The target was a PadR family transcriptional regulator from Geminicoccus harenae.

Target sequence: MSIRPGGLSWSVLMAVHKRRGNAYGVTIREEVSAQSRREPSFGAIYTTLQRLEDDGLLTSREGDPTPERGGRAKRLYELTAPGLRALQEASAGLQSQLEGFAVAGGRAG

Starting nanobody, numbered sequentially along its chain: QVQLVESGGGLVQAGGSLRLSCAASRSIASFFTMGWYRQAPGKQRELVADIFLAGFTIYADSVKGRFTIARDNAKNTAYLQMNSLKPEDTAVYYCNAIEFARPVQTLWGQGTQVTVSS

Predicted complex (target, then binder):
Amino acid sequence: MSIRPGGLSWSVLMAVHKRRGNAYGVTIREEVSAQSRREPSFGAIYTTLQRLEDDGLLTSREGDPTPERGGRAKRLYELTAPGLRALQEASAGLQSQLEGFAVAGGRAG
Amino acid sequence: QVQLVESGGGLVQAGGSLRLSCAASRSIASFFTMGWYRQAPGKQRELVADIFLAGFTIYADSVKGRFTIARDNAKNTAYLQMNSLKPEDTAVYYCNAIEFARPVQTLWGQGTQVTVSS
């Protein structure tokens, strides 16, 4: 399974990774927005989370309600082993691509 | 069963340096990632630095250029070199690792206090 480097799926997997232990729609969207100039809607985030879970890259569970959320339960996401591999592959590919661009050095107008 | 043991925390003056170590009780070649999170009083725990098995690294924006993460597979240890420390770096630092397992297993150290005085 592979994901597009730098795309929304990649950003969501990275956010789940960075927010381990407390990754849910709100915190995932916060992390994605902080890492880019985009502010994806909650709908886009939830659609992406569902797709990634259906693809076996994420798992989720119902967490405990918290006072900060008005007592609402939150759905916590975690990376699976395939999810971690996909994130690593996409991230390594992006880094290699950017280094190749810098090394090439060619600048036409 | 796998244990992560942090060391190297303490009190340091602003502008100073510390080196955190996280020793694992088994080979870290079986870890997808190793790294540090930190939590200051009244704040959420945040990623500080992380290193993947393949060598890819992640840093929080607030520490880029000042902190360097490395892993030494021969010693089963990850290191966080923290330079140019600021009072805002004061926090409990937790070593974290993700082990290849079924299901994936997340491991946390007990935490080490880093205090940066002005």
């Amino acid at each position: 399974m592979s994901i597009r480097p730098g795309g929304l799926s990649w950003s969501v997997l990275m956010a789940v990774h960075k927010r381990r232990g407390n990754a849910y729609g709100v915190t995932i969207r916060e992390e994605v927005s902080a890492q880019s100039r985009r502010e994806p809607s909650f709908g886009a985030i939830y659609t992406t989370l569902q797709r990634l879970e259906d693809d076996g890259l994420l798992t989720s569970r119902e967490g405990d309600p918290t006072p900060e959320r008005g007592g609402r339960a939150k759905r916590l996401y975690e990376l699976t082993a395939p999810g971690l591999r996909a994130l690593q592959e996409a991230s390594a590919g992006l880094q290699s691509q950017l280094e190749g661009f810098a090394v090439a050095g060619g600048r036409a107008g | 069963q796998v244990q992560l043991v942090e060391s190297g925390g303490g009190l340091v003056q602003a502008g100073g340096s510390l080196r955190l170590s996280c020793a694992a009780s088994r080979s870290i070649a079986s870890f997808f990632t190793m790294g540090w999170y930190r939590q200051a009083p009244g704040k959420q725990r945040e990623l500080v630095a992380d290193i993947f098995l393949a060598g890819f690294t992640i840093y929080a924006d607030s520490v880029k250029g000042r902190f360097t993460i490395a892993r030494d597979n021969a010693k089963n240890t990850a290191y966080l070199q923290m330079n140019s420390l600021k009072p805002e770096d004061t926090a409990v630092y937790y070593c974290n690792a993700i082990e290849f397992a079924r299901p994936v297993q997340t491991l946390w150290g007990q935490g080490t206090q880093v205090t940066v005085s002005s």

All structures and binding outcomes here were computed, and none was measured.

## Design 1: F52V and F56L

Both substitutions lay in the binder's CDR2 loop. Phe52 had packed against target His17, Leu87 and Gln88, and Phe56 against target Met14 and Ser91. As a variant of the starting design, this was predicted to be a far weaker binder. No reliable complex emerged. Smaller aliphatic side chains probably covered the target's helices less well than the rings had, though neither substitution could be blamed alone.

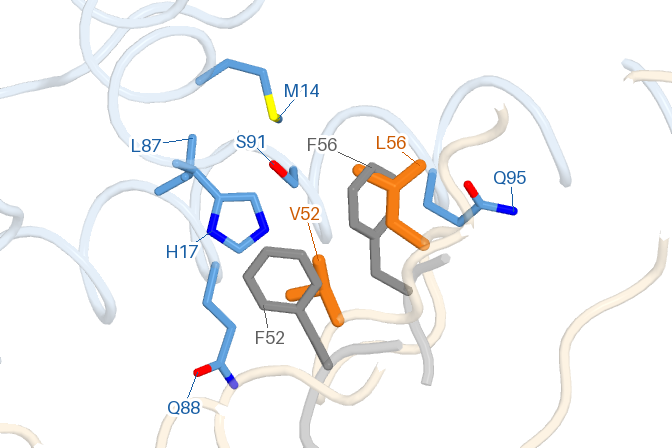
F52V and F56L near target Met14, His17, Leu87, Gln88, Ser91 and Gln95, with old side chains gray, new ones orange and target residues blue. Throughout, dashed lines are the polar contacts of just the one model drawn; some don't hold up in repeat predictions, and the text doesn't count them.

## Design 2: F52S

Here only the binder's Phe52, the ring against target His17, Leu87 and Gln88, was replaced. The computed expectation was that F52S greatly weakened binding. The binder found no convincing placement, which suggested that a small polar side chain could not stand in for the ring's broad surface.

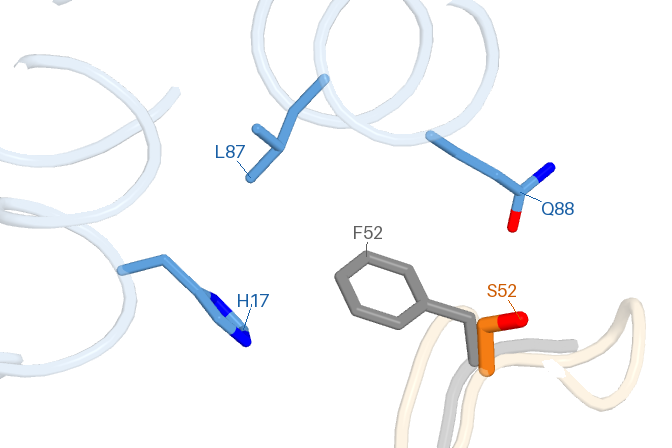
F52S, laid onto the earlier pose, near target His17, Leu87 and Gln88.

## Design 3: F52W and A101S

The binder's Phe52, which met target His17, Leu87 and Gln88, became tryptophan. In CDR3, Ala101, which had no steady target contact, became serine. In predicted binding, the variant was improved, and it became the current lead.

Trp52 kept all three partners and also reached target Leu84, while Ser101 made no steady contact. Target Gln88 gained a hydrogen bond from the binder's Ala54 backbone and packing from Phe56. The larger ring was the likelier cause, although the substitutions were not tested apart.

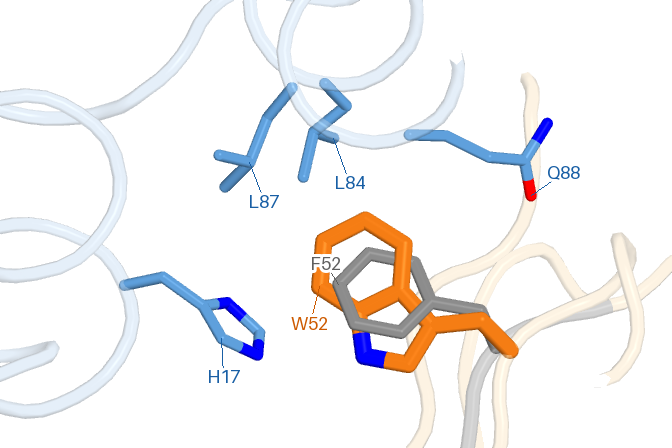
F52W near target His17, Leu84, Leu87 and Gln88.

## Design 4: P103G

The binder's Pro103, in CDR3, had made no lasting contact with the target. The model suggested that P103G enhanced recognition, and this design took over as the current lead.

Gly103 made no lasting contact either, but the binder's Phe100 now met target Leu84, Val104 met target Thr80, and the Leu53 backbone hydrogen-bonded to target Gln88. Proline restricts a backbone and glycine frees it, so the loop may have settled more closely against the target.

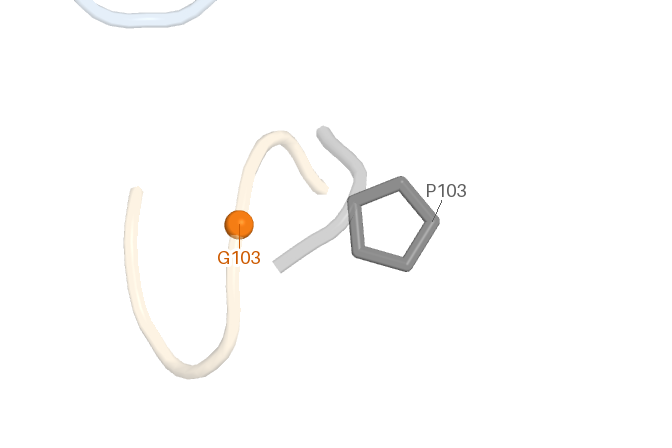
P103G, with no target residue close enough to be drawn.

## Design 5: A54T

The binder's Ala54 had rested against target Gln88 and hydrogen-bonded to it through its backbone. Set against the current lead, A54T underperformed badly in the prediction. No dependable pose was found. Threonine branches right beside the backbone, which may have crowded this spot or strained the CDR2 turn.

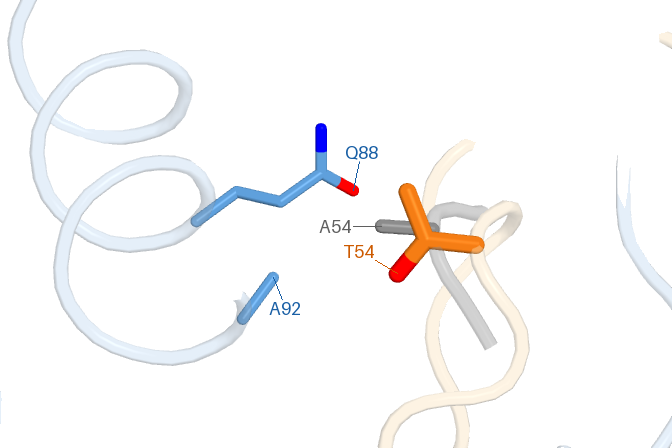
A54T, laid onto the earlier pose, near target Gln88 and Ala92.

## Design 6: I58N and I98V

The binder's Ile58, in CDR2, had contacted target Met14, and Ile98, in CDR3, had contacted target Arg20 and Leu84. This variant of the current lead was predicted to bind far more weakly. Asn58 only grazed target Met14 and Lys18, and Val98 only grazed its former partners. A polar amide was plausibly a poor neighbor for methionine, but this design could not separate the two effects.

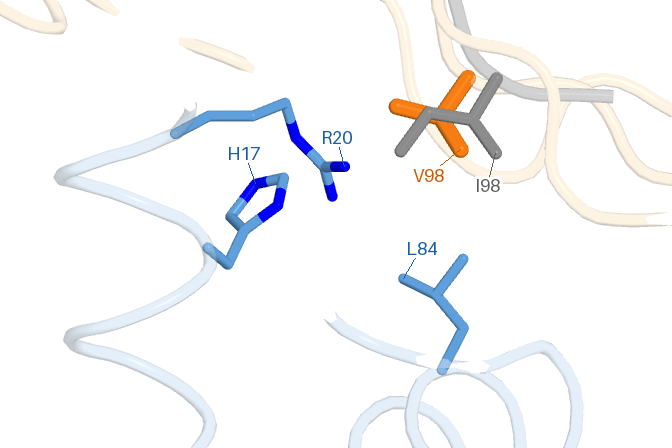
I98V near target His17, Arg20 and Leu84.

## Design 7: L53W and V104I

The binder's Leu53 had offered a backbone hydrogen bond to target Gln88, while Val104 had nestled against target Thr80, Ala81 and Leu84. The model's estimate was that the pair sharply weakened binding. It gave no trustworthy complex. Both substitutions added bulk, so crowding at either site was a possible cause.

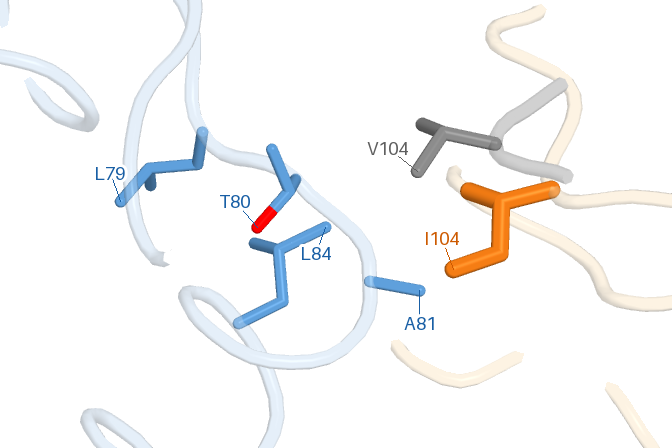
V104I, laid onto the earlier pose, near target Leu79, Thr80, Ala81 and Leu84.

## Design 8: F100W and T106E

In the binder's CDR3, Phe100 had covered target Ala81, Leu84 and Arg85, and Thr106 had both touched and hydrogen-bonded to target Arg20. Binding-wise, the variant was predicted to be severely impaired, and its pose was uncertain. Glutamate might have paired with the arginine, but charge helps only when the geometry allows it. Tryptophan may also have been too large for position 100.

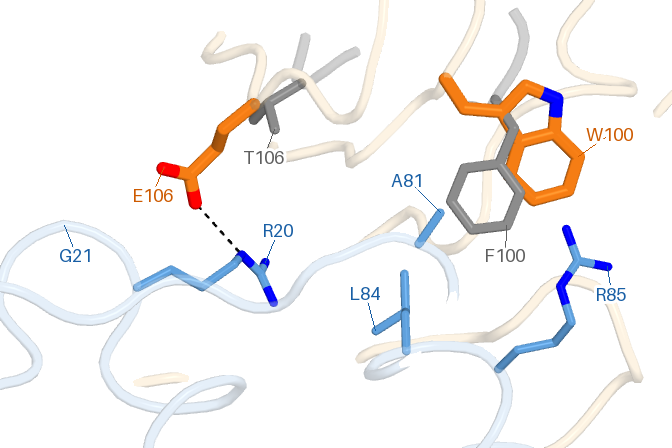
F100W and T106E near target Arg20, Gly21, Ala81, Leu84 and Arg85.

## Design 9: I98V and T106Y

Both original binder residues had leaned on target Arg20, with Ile98 also reaching target Leu84 and Thr106 supplying a hydrogen bond. The model suggested that these substitutions greatly hindered recognition.

Tyr106 lay against Arg20 without that bond, and Val98 made only slight contact. The binder's Trp52 gained target Met14 and Ser91, but Phe32 lost target Arg85, and the hydrogen bonds from Gln44 to target Arg19 and from Leu53 to target Gln88 disappeared. The bulky tyrosine may have nudged the whole binder out of position.

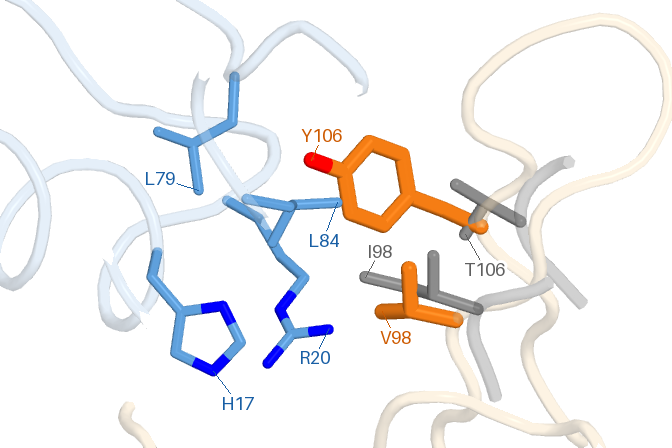
I98V and T106Y near target His17, Arg20, Leu79 and Leu84.

## Design 10: A54N and F100L

The binder's Ala54 had sat against target Gln88 with a backbone hydrogen bond, and Phe100 against target Ala81, Leu84 and Arg85. In the computed comparison, this design roughly matched the current lead, which stayed in place.

Both new residues kept those contacts, though the binder's Leu53 lost its bond to Gln88 and Phe56 drew away from target Gln88 and Ala92. Position 100 apparently did not need a ring. The tolerance of asparagine at 54 also suggested that threonine's problem had been shape more than size.

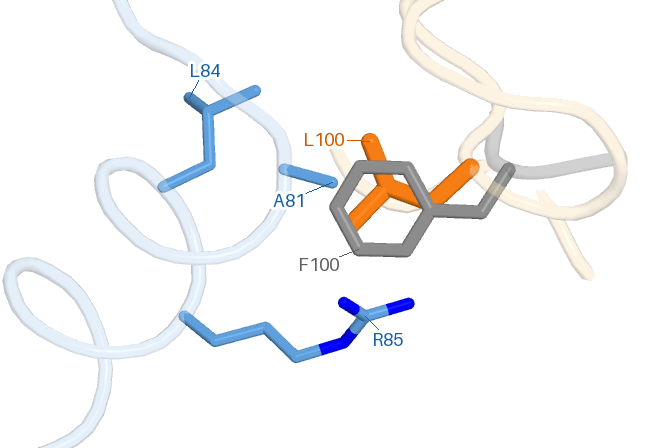
F100L near target Ala81, Leu84 and Arg85.

## Design 11: I98V and F100V

Two binder residues became valine: Ile98, which had touched target Arg20 and Leu84, and Phe100, which had touched target Ala81, Leu84 and Arg85. The variant was predicted to be a stronger binder, and it became the current lead.

Val100 kept Ala81 and Leu84 but released Arg85, Val98 scarcely reached its partners, and the binder's framework residue Trp108 now packed against target Arg20. A slimmer CDR3 may have let the framework approach, though neither substitution was isolated. Since I98V had also appeared in Designs 6 and 9, their losses probably owed more to the accompanying substitutions.

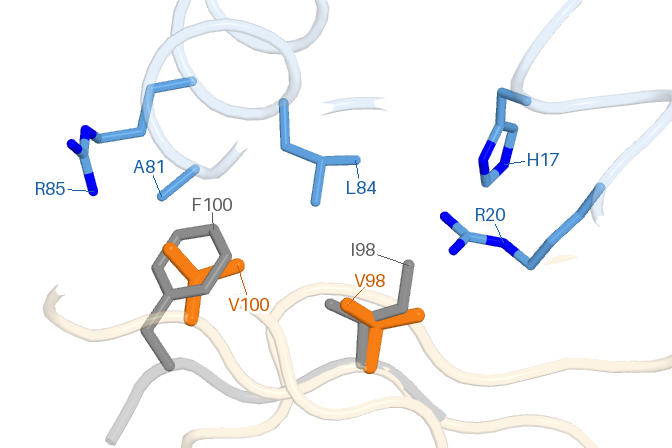
F100V and I98V near target His17, Arg20, Ala81, Leu84 and Arg85.

## Design 12: F56N and G103A

The binder's Phe56 had stretched along target Gln88, Ser91, Ala92 and Gln95, while Gly103 just brushed target Ala81. The prediction was that the pair weakened binding greatly.

Asn56 retained only Gln95, and Ala103 had no steady contact. The binder also lost Trp52's packing on target His17 and the backbone hydrogen bonds from Leu47 to target Lys18 and from Ala54 to target Gln88. Removing the ring probably loosened CDR2, although a stiffer CDR3 could have contributed.

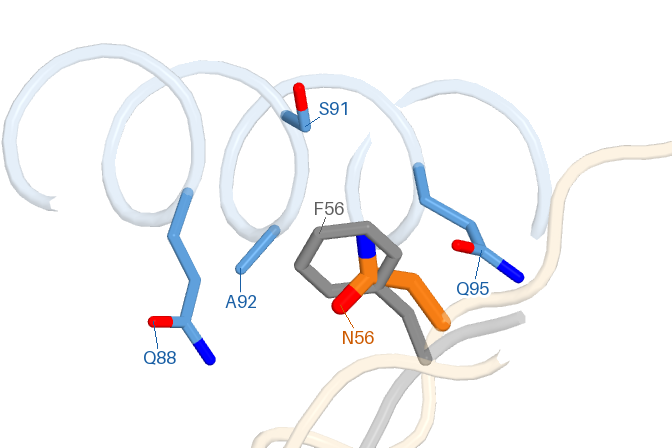
F56N near target Gln88, Ser91, Ala92 and Gln95.

## Design 13: W52D and V104Y

The binder's Trp52 had spanned target His17, Leu84, Leu87 and Gln88, and Val104 had met target Thr80, Ala81 and Leu84. Predicted binding was heavily impaired, with no credible complex. Aspartate would have put a charge beside two leucines, and tyrosine may have overfilled valine's place. Either could have been enough.

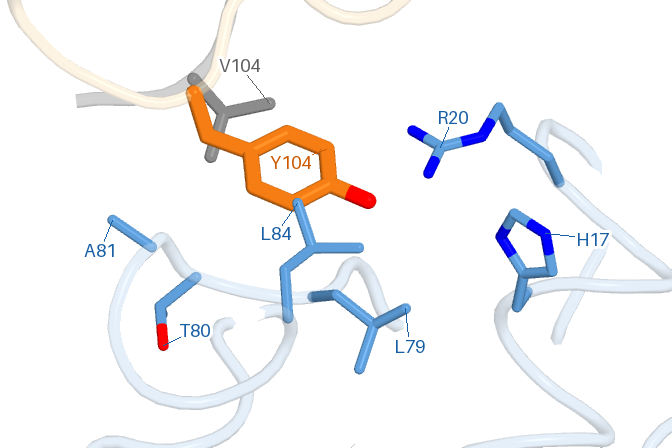
V104Y, laid onto the earlier pose, near target His17, Arg20, Leu79, Thr80, Ala81 and Leu84.

## Design 14: T33I

The binder's Thr33, in CDR1, had only lightly touched target His17. The model suggested that T33I hindered recognition.

Ile33 merely skimmed target His17 and Leu84. The binder's Asn96 gained a hydrogen bond to target Arg20, but Gln44 and Leu47 lost theirs to target Arg19 and Lys18, and Val100 left target Ala81. The extra bulk seemed to shift the binder without adding useful packing.

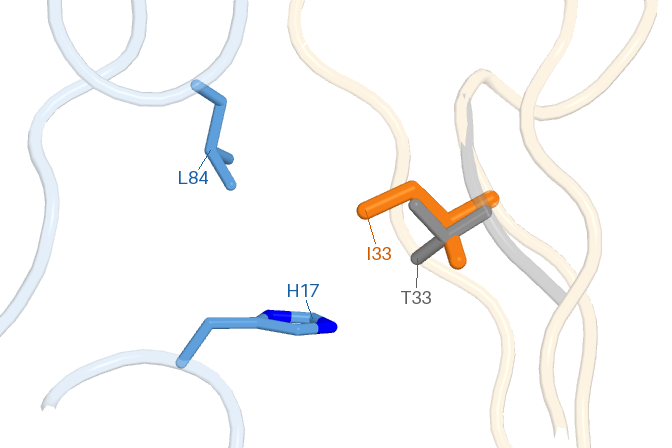
T33I near target His17 and Leu84.

## Design 15: F32I and F56H

The binder's Phe32, in CDR1, had lain across target Leu84, Arg85 and Gln88, and Phe56 along target Gln88, Ser91, Ala92 and Gln95. In the prediction, this design fell far below the current lead, and no well-defined pose resulted. Isoleucine lacks a flat face and histidine is smaller and more polar, so both contacts may have suffered.

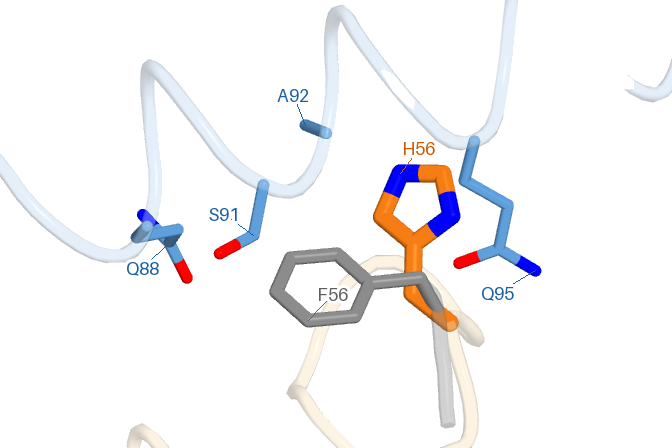
F56H, laid onto the earlier pose, near target Gln88, Ser91, Ala92 and Gln95.

## Design 16: W52T

Threonine replaced the binder's Trp52, which had contacted target His17, Leu84, Leu87 and Gln88. As a variant of the current lead, W52T was expected to be a far weaker binder. The model could not place it with confidence. As with serine earlier, a short side chain probably left this patch uncovered.

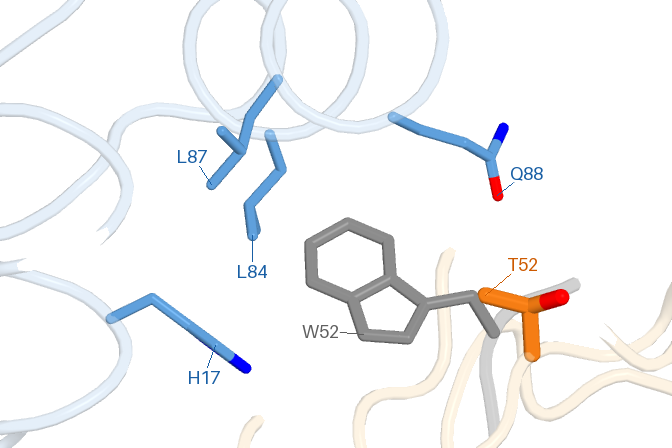
W52T, laid onto the earlier pose, near target His17, Leu84, Leu87 and Gln88.

## What the predictions favored

Design 11 was the best overall, carrying F52W, I98V, F100V, A101S and P103G. It had a confidently modelled interface and was predicted to bind far better than the starting nanobody.

Final sequence: QVQLVESGGGLVQAGGSLRLSCAASRSIASFFTMGWYRQAPGKQRELVADIWLAGFTIYADSVKGRFTIARDNAKNTAYLQMNSLKPEDTAVYYCNAVEVSRGVQTLWGQGTQVTVSS

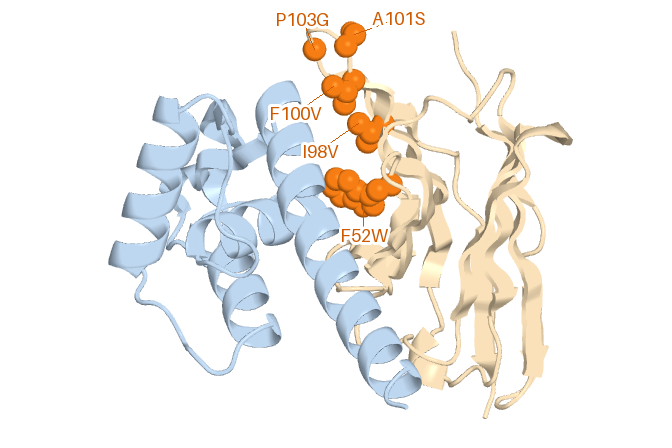
The final complex, with the target pale blue, the binder pale orange and side chains that differ from the start as orange spheres.

Above all, the predictions favored a large aromatic residue at binder position 52, covering target His17, Leu84, Leu87 and Gln88. They also favored keeping Phe32 and Phe56 along the helix bearing target Gln88, and a hydrophobic residue at 58 beside target Met14, although those positions were only changed in pairs. The binder's backbone at 53 and 54 hydrogen-bonded to Gln88.

In CDR3, compact and flexible residues were preferred: valines at 100 and 104 against target Ala81 and Leu84, valine at 98, and glycine at 103. The Ser101 backbone bonded to target Arg85.

Around target residues 17 to 20, the favored design held a polar network. The binder's Tyr37 and Asp50 hydrogen-bonded to His17, Leu47 to Lys18 through the backbone, Gln44 to Arg19, and Thr106 to Arg20, with Tyr37 and Trp108 packed against that arginine.

The clearest things to avoid were small side chains at binder position 52, threonine at 54 and isoleucine at 33. On evidence from paired substitutions only, the predictions also disfavored polar residues at 56 and 58 and added bulk at 53, 100, 104 and 106.